Fitting a helical minibinder to the strands of LptE

A patch of protein strands poses a mixed chemical problem. Its nonpolar side chains favor burial, while its charged groups and exposed backbone need new partners once water is pushed aside. Here the patch consists of strands and an adjoining loop on the LPS assembly lipoprotein LptE from Aliamphritea, and the binder is a helical miniprotein of 78 residues.

Target sequence: MTHLSARTFSLHKLFAMTVMALFLSACGFQLKGIVSLDESLKLAVINKTGQGSYSVFRPLERNLEANGVKLVGNVAANYQINLLEERQERRTSTISSSNSVDEYELRTSITFEILDRNNEIVVAPQTLRLNRTYDYDANAQTASDAEESQLRTEMSERLADQIVRIYSAIKPAQ

Starting binder: SYNYYYNQIKPFINPQDPAEFFLGVAEAGRNGDDPDATFEELFEKAMAGKDFSDEEREEAREGMRDYFMMIYQQAQQQ

Structure prediction before any mutation:
């Protein structure tokens, strides 16, 4: 009789631990699901205008896909993310007393709009901008070029993130 | 915001034209083109061949000028 009570107690303990583990798994799993997009936002297309390349394009693709957006063609898409113009400039920011460049400023801007499948404006054309400075050393050009390249990549990724945040905030029409 | 100003001109501008209008104004701002002359040219193009009342035309002018100036000034500061 006492050994039957001990077995029953152990089974309840095992059951309680199993239920606790299931709750912990469900809780963590649900937290990841809270950030999901509206269902209509999960089908999009990215269109590029003109002949130029868009440094924002690949980061934008990756970021949208990471957020559960399936990239499809114009016919299947619920939303069109239209890249209209990208401008990249490098300008002198600071000059030394010897009239040599001490700093450059990188400027990147992306102009975009978002249309629905009926070509109606959902996000009107607008320009997003980033500026970054970096130290230039003519005696270490390879290091300066590497820093510029890394900054341009980071700027494109951050601009893409801003577009995705704007996209994710769209409230679909009823 | 950009959507607020766009919605004021939406009845008067074709949906395919908003990007062209935006880019044209932004270029004028960067170049420092005369804002009044540039606006009137773009406004007359937008009104060309359209049968608007005087009241509708004046609404379009006011809304398009506000949208134009927002884009122009932002681009001028780049």
């Amino acid at each position: 009789m006492t050994h039957l009570s001990a077995r029953t107690f152990s089974l309840h303990k095992l059951f309680a631990m199993t239920v606790m583990a299931l709750f912990l798994s469900a809780c963590g799993f649900q937290l990841k699901g809270i950030v999901s997009l509206d269902e209509s936002l999960k089908l999009a297309v990215i269109n590029k205008t003109g002949q130029g390349s868009y440094s924002v394009f690949r980061p934008l693709e990756r970021n949208l896909e990471a957020n559960g957006v399936k990239l499809v063609g114009n016919v299947a898409a619920n939303y069109q993310i239209n890249l209209l113009e990208e401008r990249q400039e490098r300008r002198t920011s600071t000059i030394s007393s010897s009239n040599s460049v001490d700093e450059y400023e990188l400027r990147t801007s992306i102009t975009f709009e978002i249309l629905d499948r009926n070509n109606e404006i959902v996000v009107a054309p607008q320009t997003l901008r980033l500026n970054r400075t970096y130290d230039y050393d003519a005696n270490a050009q390879t290091a300066s070029d590497a820093e510029e390249s890394q900054l341009r990549t980071e700027m494109s990724e951050r601009l893409a993130d801003q577009i995705v945040r704007i996209y994710s905030a769209i409230k679909p029409a009823q | 915001s950009y959507n607020y100003y766009y919605n004021q001109i939406k009845p008067f501008i074709n949906p395919q034209d908003p990007a062209e209008f935006f880019l044209g104004v932004a270029e004028a701002g960067r170049n420092g083109d005369d804002p009044d002359a540039t606006f009137e040219e773009l406004f007359e193009k937008a009104m060309a061949g359209k049968d608007f009342s005087d009241e509708e035309r004046e609404e379009a002018r006011e809304g398009m000028r506000d949208y134009f100036m927002m884009i122009y000034q932002q681009a001028q500061q780049q």

All structures and effects described here come from computation, with none measured by experiment.

At the start, the binder's first helix lies along target residues E120 to Q126, and its second helix reaches across target L84, E85, T111 and P125. Each variant is made from, and compared with, the working design, meaning the best one so far. Edited positions always belong to the binder.

1. The edit is A to E at position 26, in the second helix, where the alanine has no lasting contact with the target. The variant is predicted to bind more tightly and becomes the working design. E26 hydrogen bonds to target T111 and T127 and forms a salt bridge with target R129. The longer side chain brings a carboxylate to hydroxyls and a positive charge, which probably outweighs repulsion from nearby target E85.

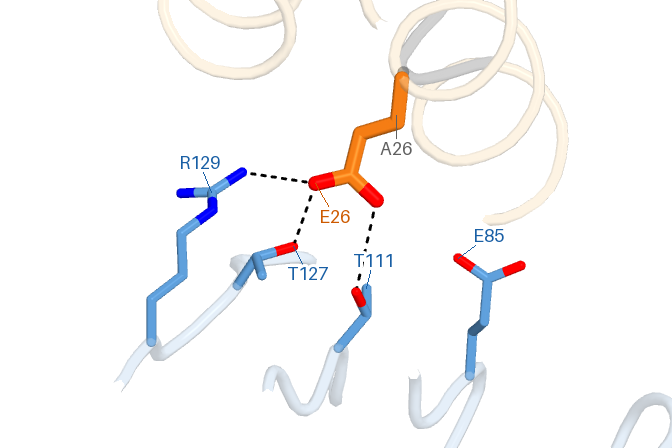
A to E at position 26, with the old side chain gray, the new one orange, and target E85, T111, T127 and R129 blue. Each close-up shows one of several predicted models, with close polar atoms joined by dashes; the discussion ignores those that don't recur across predictions.

2. This variant combines P to L at position 18, F to P at position 22, L to F at position 23 and A to V at position 75. In the second helix, P18 rests against target I121 and P125, F22 covers target T111 and P125 to T127, and L23 meets target L84, E85 and T111. A75, in the fourth helix, grazes target R129. The predicted loss is large, and the edits are dropped. No reliable bound arrangement emerges. Proline at 22 is a plausible culprit, since it removes a broad ring and disrupts helical hydrogen bonding, but its effect is not isolated.

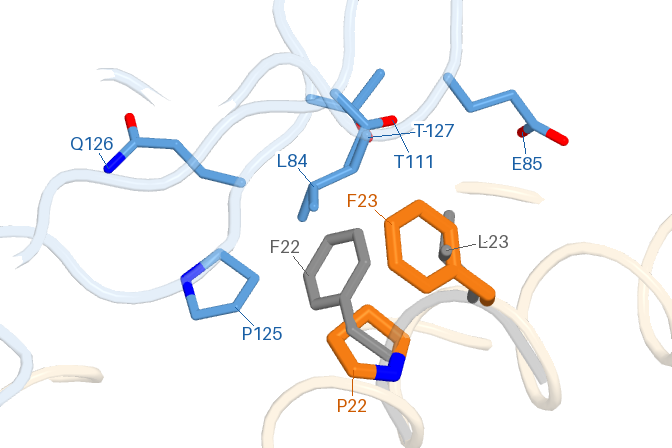
L to F at position 23 and F to P at position 22, overlaid on the earlier pose near target L84, T111 and P125.

3. The edits are A to I at position 19, F to S at position 22, E to D at position 26 and Q to R at position 74. A19 sits against target L84, F22 and E26 share the surface around target T111 and T127, and Q74 brushes target R129. Binding is predicted to be much weaker, so the working design stands. The binder cannot be placed with confidence. Serine offers little of phenylalanine's nonpolar surface, and aspartate may be too short to reach glutamate's partners, though the other edits could also contribute.

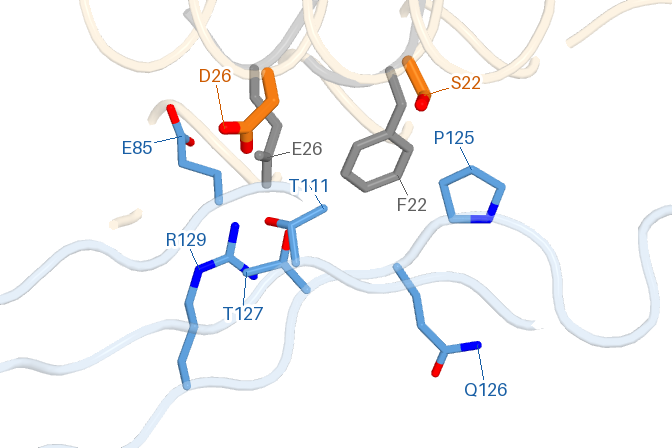
F to S at position 22 and E to D at position 26, overlaid on the earlier pose near target T111, P125 and R129.

4. The edit is A to E at position 48, a loop site with no regular target partner. It brings a large predicted loss and is set aside. E48 does not engage the target either, yet hydrogen bonds disappear between binder E26 and target T111 and between the backbone of binder Q78 and target R107. The contacts do not explain how the effect travels so far.

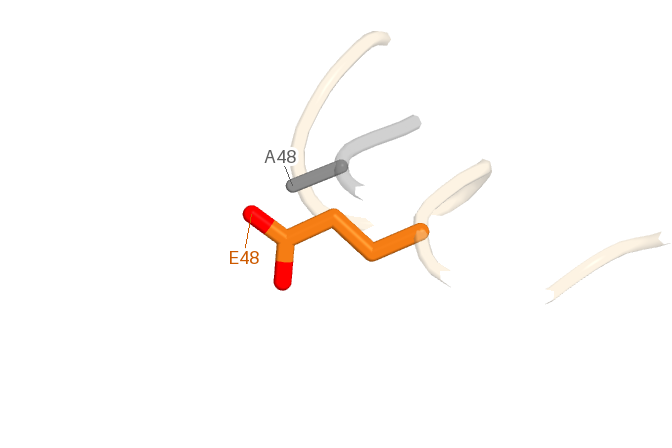
A to E at position 48, with no target residue close enough to draw.

5. Here D to E at position 17, F to Y at position 21 and V to A at position 25, all in the second helix, accompany A to E at position 48. None of the old residues steadily touches the target. The result is a predicted gain, and all four edits enter the working design. The new residues also stay out of contact, while binder R30 loses its salt bridge to target E85. The helix edits may adjust the binder's own packing, but that is conjecture. Because E48 appears in both a loss and a gain, its effect may depend on the surrounding sequence.

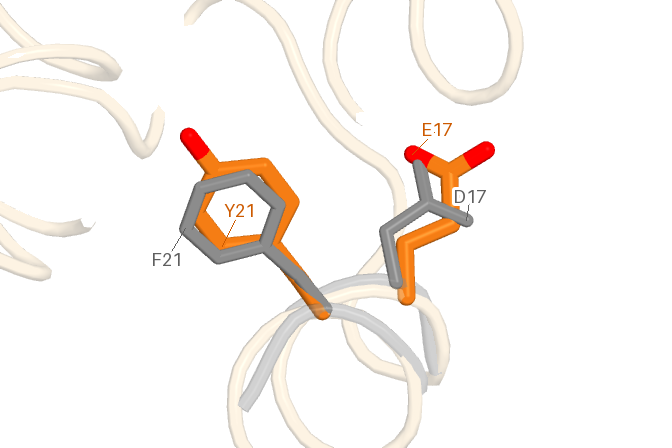
D to E at position 17 and F to Y at position 21, with no target residue nearby.

6. The edit is E to Q at position 56, in the fourth helix and off the interface. Predicted binding is essentially unchanged, and the working design keeps E56. Glutamine likewise finds no target partner, suggesting that this charge matters little to the interaction.

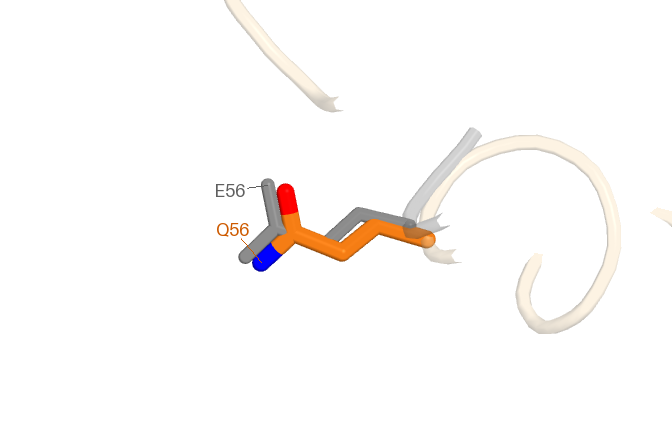
E to Q at position 56, with no target residue in range.

7. The edit is P to Y at position 15, where a loop proline lightly touches target N119, E120 and I121. This variant is predicted to bind far more weakly and is discarded. It has no dependable placement on the target. Proline's constrained backbone may help shape the binder loop, or tyrosine may be too bulky beside the target loop.

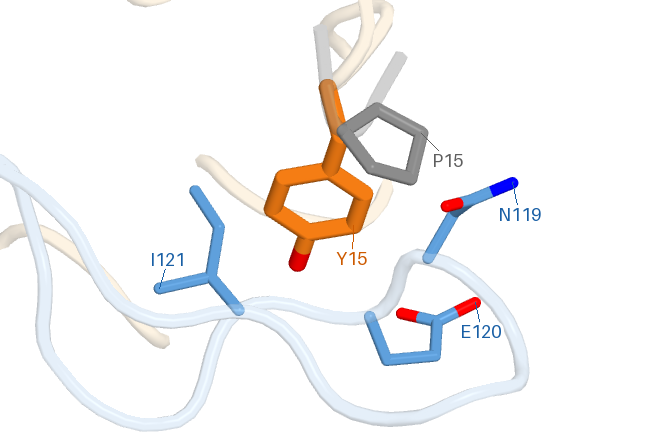
P to Y at position 15, overlaid on the earlier pose beside target N119, E120 and I121.

8. The edit is Y to D at position 2, in the first helix, where the ring lies against target Q126. There is no appreciable predicted gain or loss, so Y2 stays. Aspartate makes no lasting contact in its place. The ring's packing therefore seems dispensable, a reminder that a visible contact need not contribute much.

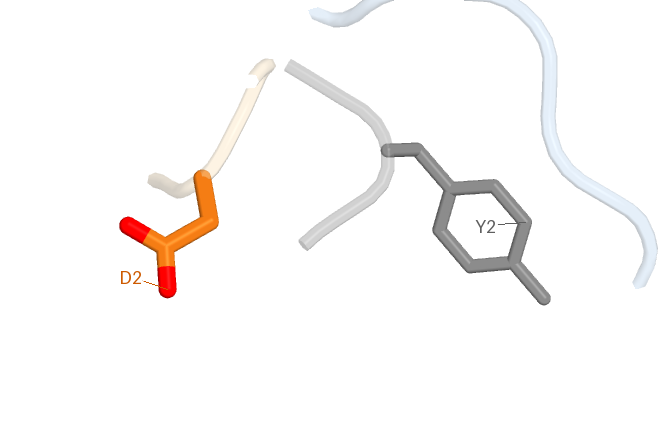
Y to D at position 2, with the earlier binder overlaid on the variant's pose and no target residue nearby.

9. This variant carries N to T at position 14, E to Q at position 56, E to Q at position 62 and A to V at position 75. N14 is in a loop and the others are in the fourth helix; only A75 reaches the target, skimming its R129. Tighter binding is predicted, and all four edits are carried forward. V75 still only skims R129, and the other new residues remain unengaged. Elsewhere, binder P15 settles against target E120 and binder Q16 hydrogen bonds to the backbone of target N119, while binder E26 loses its packing against target T127 but keeps the hydrogen bond. A better seated loop could explain the gain, although no single edit can be credited.

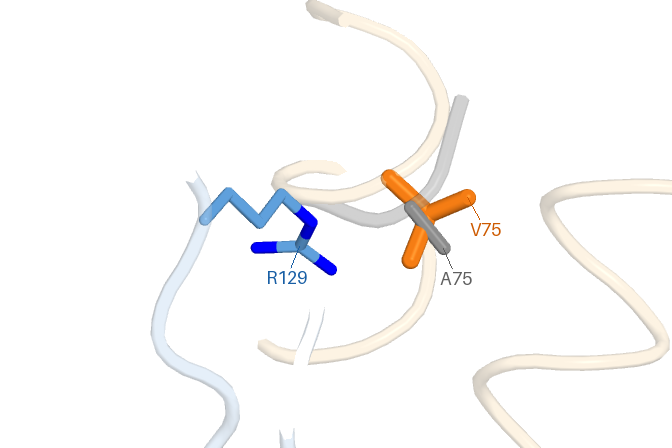
A to V at position 75, beside target R129.

10. The edits are Y to N at position 6, A to Y at position 19, F to I at position 22 and Y to W at position 67. Y6, in the first helix, lies on target I121 and A124, A19 on target L84, and F22 on target T111, P125 and Q126. Y67, in the fourth helix, just reaches target A124 and P125. A large predicted loss follows, and nothing is kept. No convincing complex forms in the model. Removing interface rings while enlarging other side chains probably spoils the match in shape.

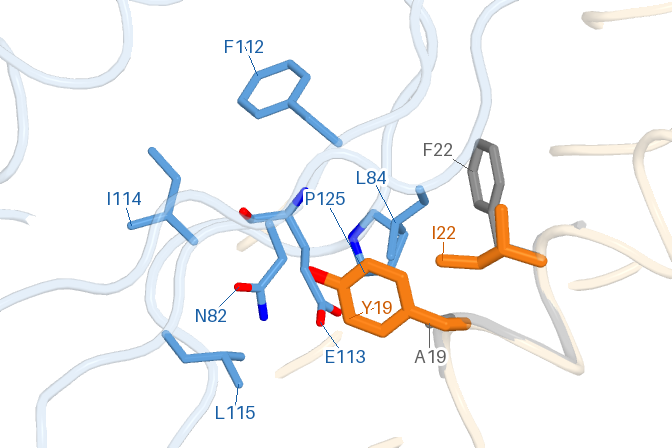
F to I at position 22 and A to Y at position 19, overlaid on the earlier pose near target L84, E113, L115 and P125.

11. This variant has N to D at position 3, Q to R at position 16, P to D at position 18 and Y to W at position 67. N3 hydrogen bonds to the target backbone at V122 and A124, as Q16 does at N119. P18 contacts target I121 and P125, and Y67 grazes target A124 and P125. The variant is predicted to bind much more weakly and is not adopted. Its position on the target is uncertain. Among several possible causes, aspartate lacks asparagine's hydrogen bond donor at 3 and puts a charge against nonpolar surface at 18.

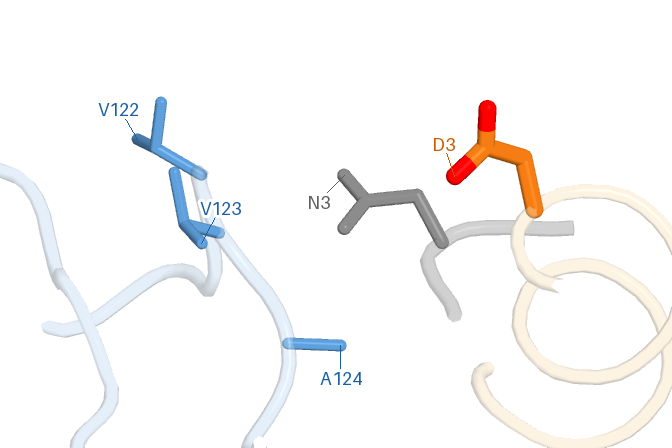
N to D at position 3, overlaid on the earlier pose beside target V122, V123 and A124.

12. The edits are N to F at position 3, K to N at position 10, E to I at position 26 and Y to F at position 67. N3 bonds to the target loop's backbone and E26 to target T111, T127 and R129. K10 has only glancing contact with target E120, as Y67 does with target A124 and P125. The predicted loss is large, leaving the working design as it is. There is no trustworthy pose to inspect. Nonpolar side chains at 3 and 26 cannot make the former hydrogen bonds, but the loss cannot be assigned to them alone.

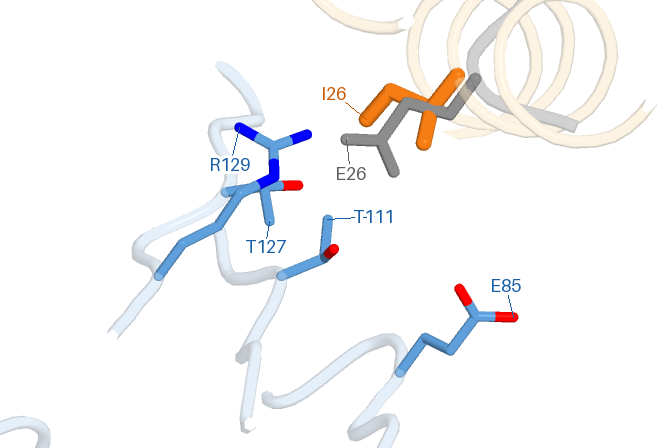
E to I at position 26, overlaid on the earlier pose near target E85, T111, T127 and R129.

13. Here the edits are Q to R at position 16, P to N at position 18, A to R at position 19 and E to L at position 26. Beforehand, Q16 bonds to the backbone of target N119, P18 meets target I121 and P125, A19 meets target L84, and E26 engages target T111, T127 and R129. Predicted binding is about the same, and the edits are not retained. R16 loses the backbone bond, N18 keeps only I121, and L26 merely brushes its neighbors. R19, however, lies against L84 and adds a salt bridge to target E113. That pairing may offset the lost interactions, though nearby contacts shift too.

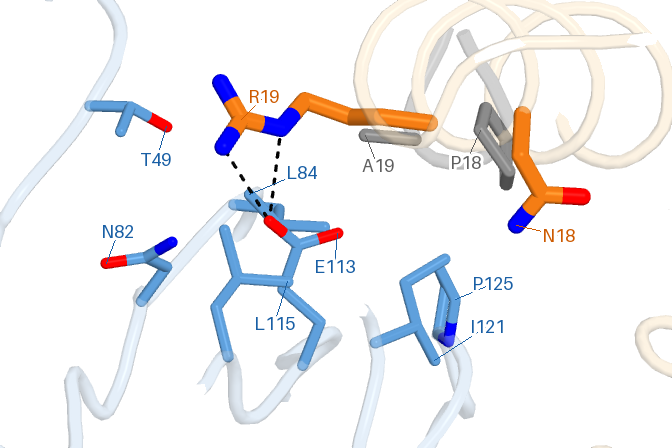
A to R at position 19 and P to N at position 18, near target L84, E113, I121 and P125.

14. This variant joins F to I at position 22, L to G at position 23, E to M at position 26 and Q to Y at position 78. F22, L23 and E26 all contact target T111 and its surroundings, while the terminal Q78 rests on target R129. Far weaker binding is predicted, and the variant is dropped. The model gives no assured binding position. Glycine may loosen the second helix just as the other edits remove its aromatic contact and its salt bridge to R129.

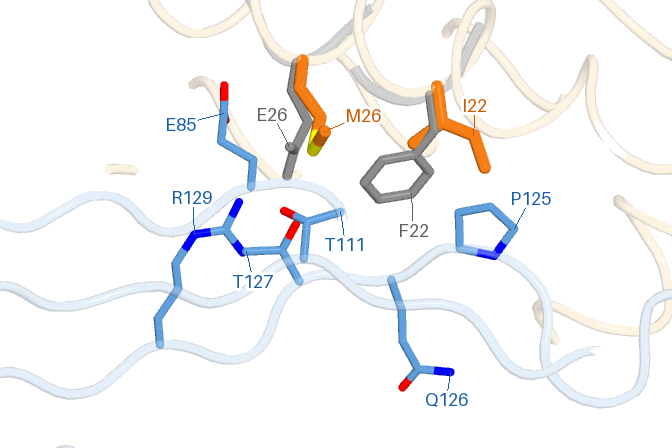
E to M at position 26 and F to I at position 22, overlaid on the earlier pose near target T111, P125 and R129.

15. The edits are P to L at position 15, A to Q at position 19, E to D at position 26 and Y to A at position 67. P15 leans on target E120, A19 on target L84, and Y67 lightly on target A124 and P125; E26 bonds to target T111, T127 and R129. The outcome is a large predicted loss, so none is kept. The binder adopts a different pose, with Q19 meeting target L43, A76 and R117, D26 meeting target V72, G73 and A76, and L15 and A67 unengaged. These contacts more likely reflect loss of the original fit than a useful alternative site.

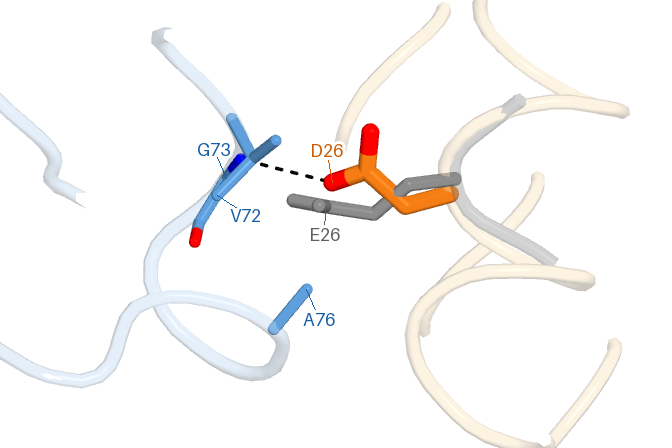
E to D at position 26, with the earlier binder overlaid on the variant's pose near target V72, G73 and A76.

16. The edit is Y to F at position 67, removing just the hydroxyl from a residue that grazes target A124 and P125. The variant is predicted to bind far more weakly, and Y67 stays. No reliable pose remains, which such slight contacts do not explain. The hydroxyl may support the binder's own structure. This result also complicates variants 10, 11, 12 and 15, since each replaces Y67 and might suffer for that reason alone.

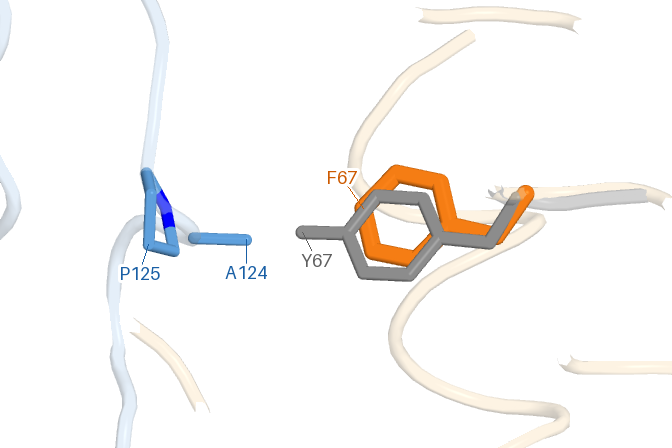
Y to F at position 67, overlaid on the earlier pose beside target A124 and P125.

The best design overall is variant 9, which also carries the edits of variants 1 and 5. It has a confidently modelled interface and is predicted to bind far more tightly than the start.

Final binder: SYNYYYNQIKPFITPQEPAEYFLGAEEAGRNGDDPDATFEELFEKAMEGKDFSDEQREEARQGMRDYFMMIYQQVQQQ

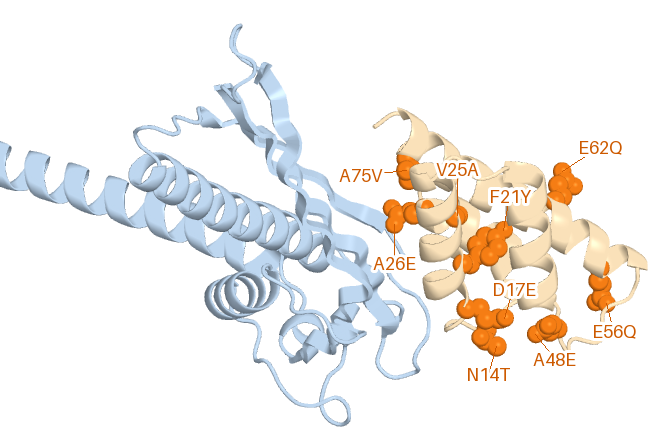
The final complex, with the target pale blue, the binder pale orange and side chains that differ from the start as orange spheres.

For this target, the predictions favor a second helix that combines nonpolar packing with well placed charge. Glutamate at binder position 26, facing target T111, T127 and R129, has the clearest support, although leucine is tolerated in a combination where binder R19 reaches target E113. Binder F22 and L23 supply aromatic and aliphatic surface around target T111, and every variant replacing either fares badly, always with other edits present. Along the target loop, the favored design offers amides at binder N3 and Q16 for backbone hydrogen bonds, and rings at Y6 and P18 for packing, though none of these is tested alone.

The predictions also favor keeping binder P15 and Y67, despite their modest contacts, whereas Y2 appears replaceable. They argue against a bulky aromatic at 15, against removing the hydroxyl at 67 and, less directly, against proline or glycine in the middle of the contacting helix. Edits away from the interface are best kept in the combinations that give a predicted gain, since their individual effects may be quite different.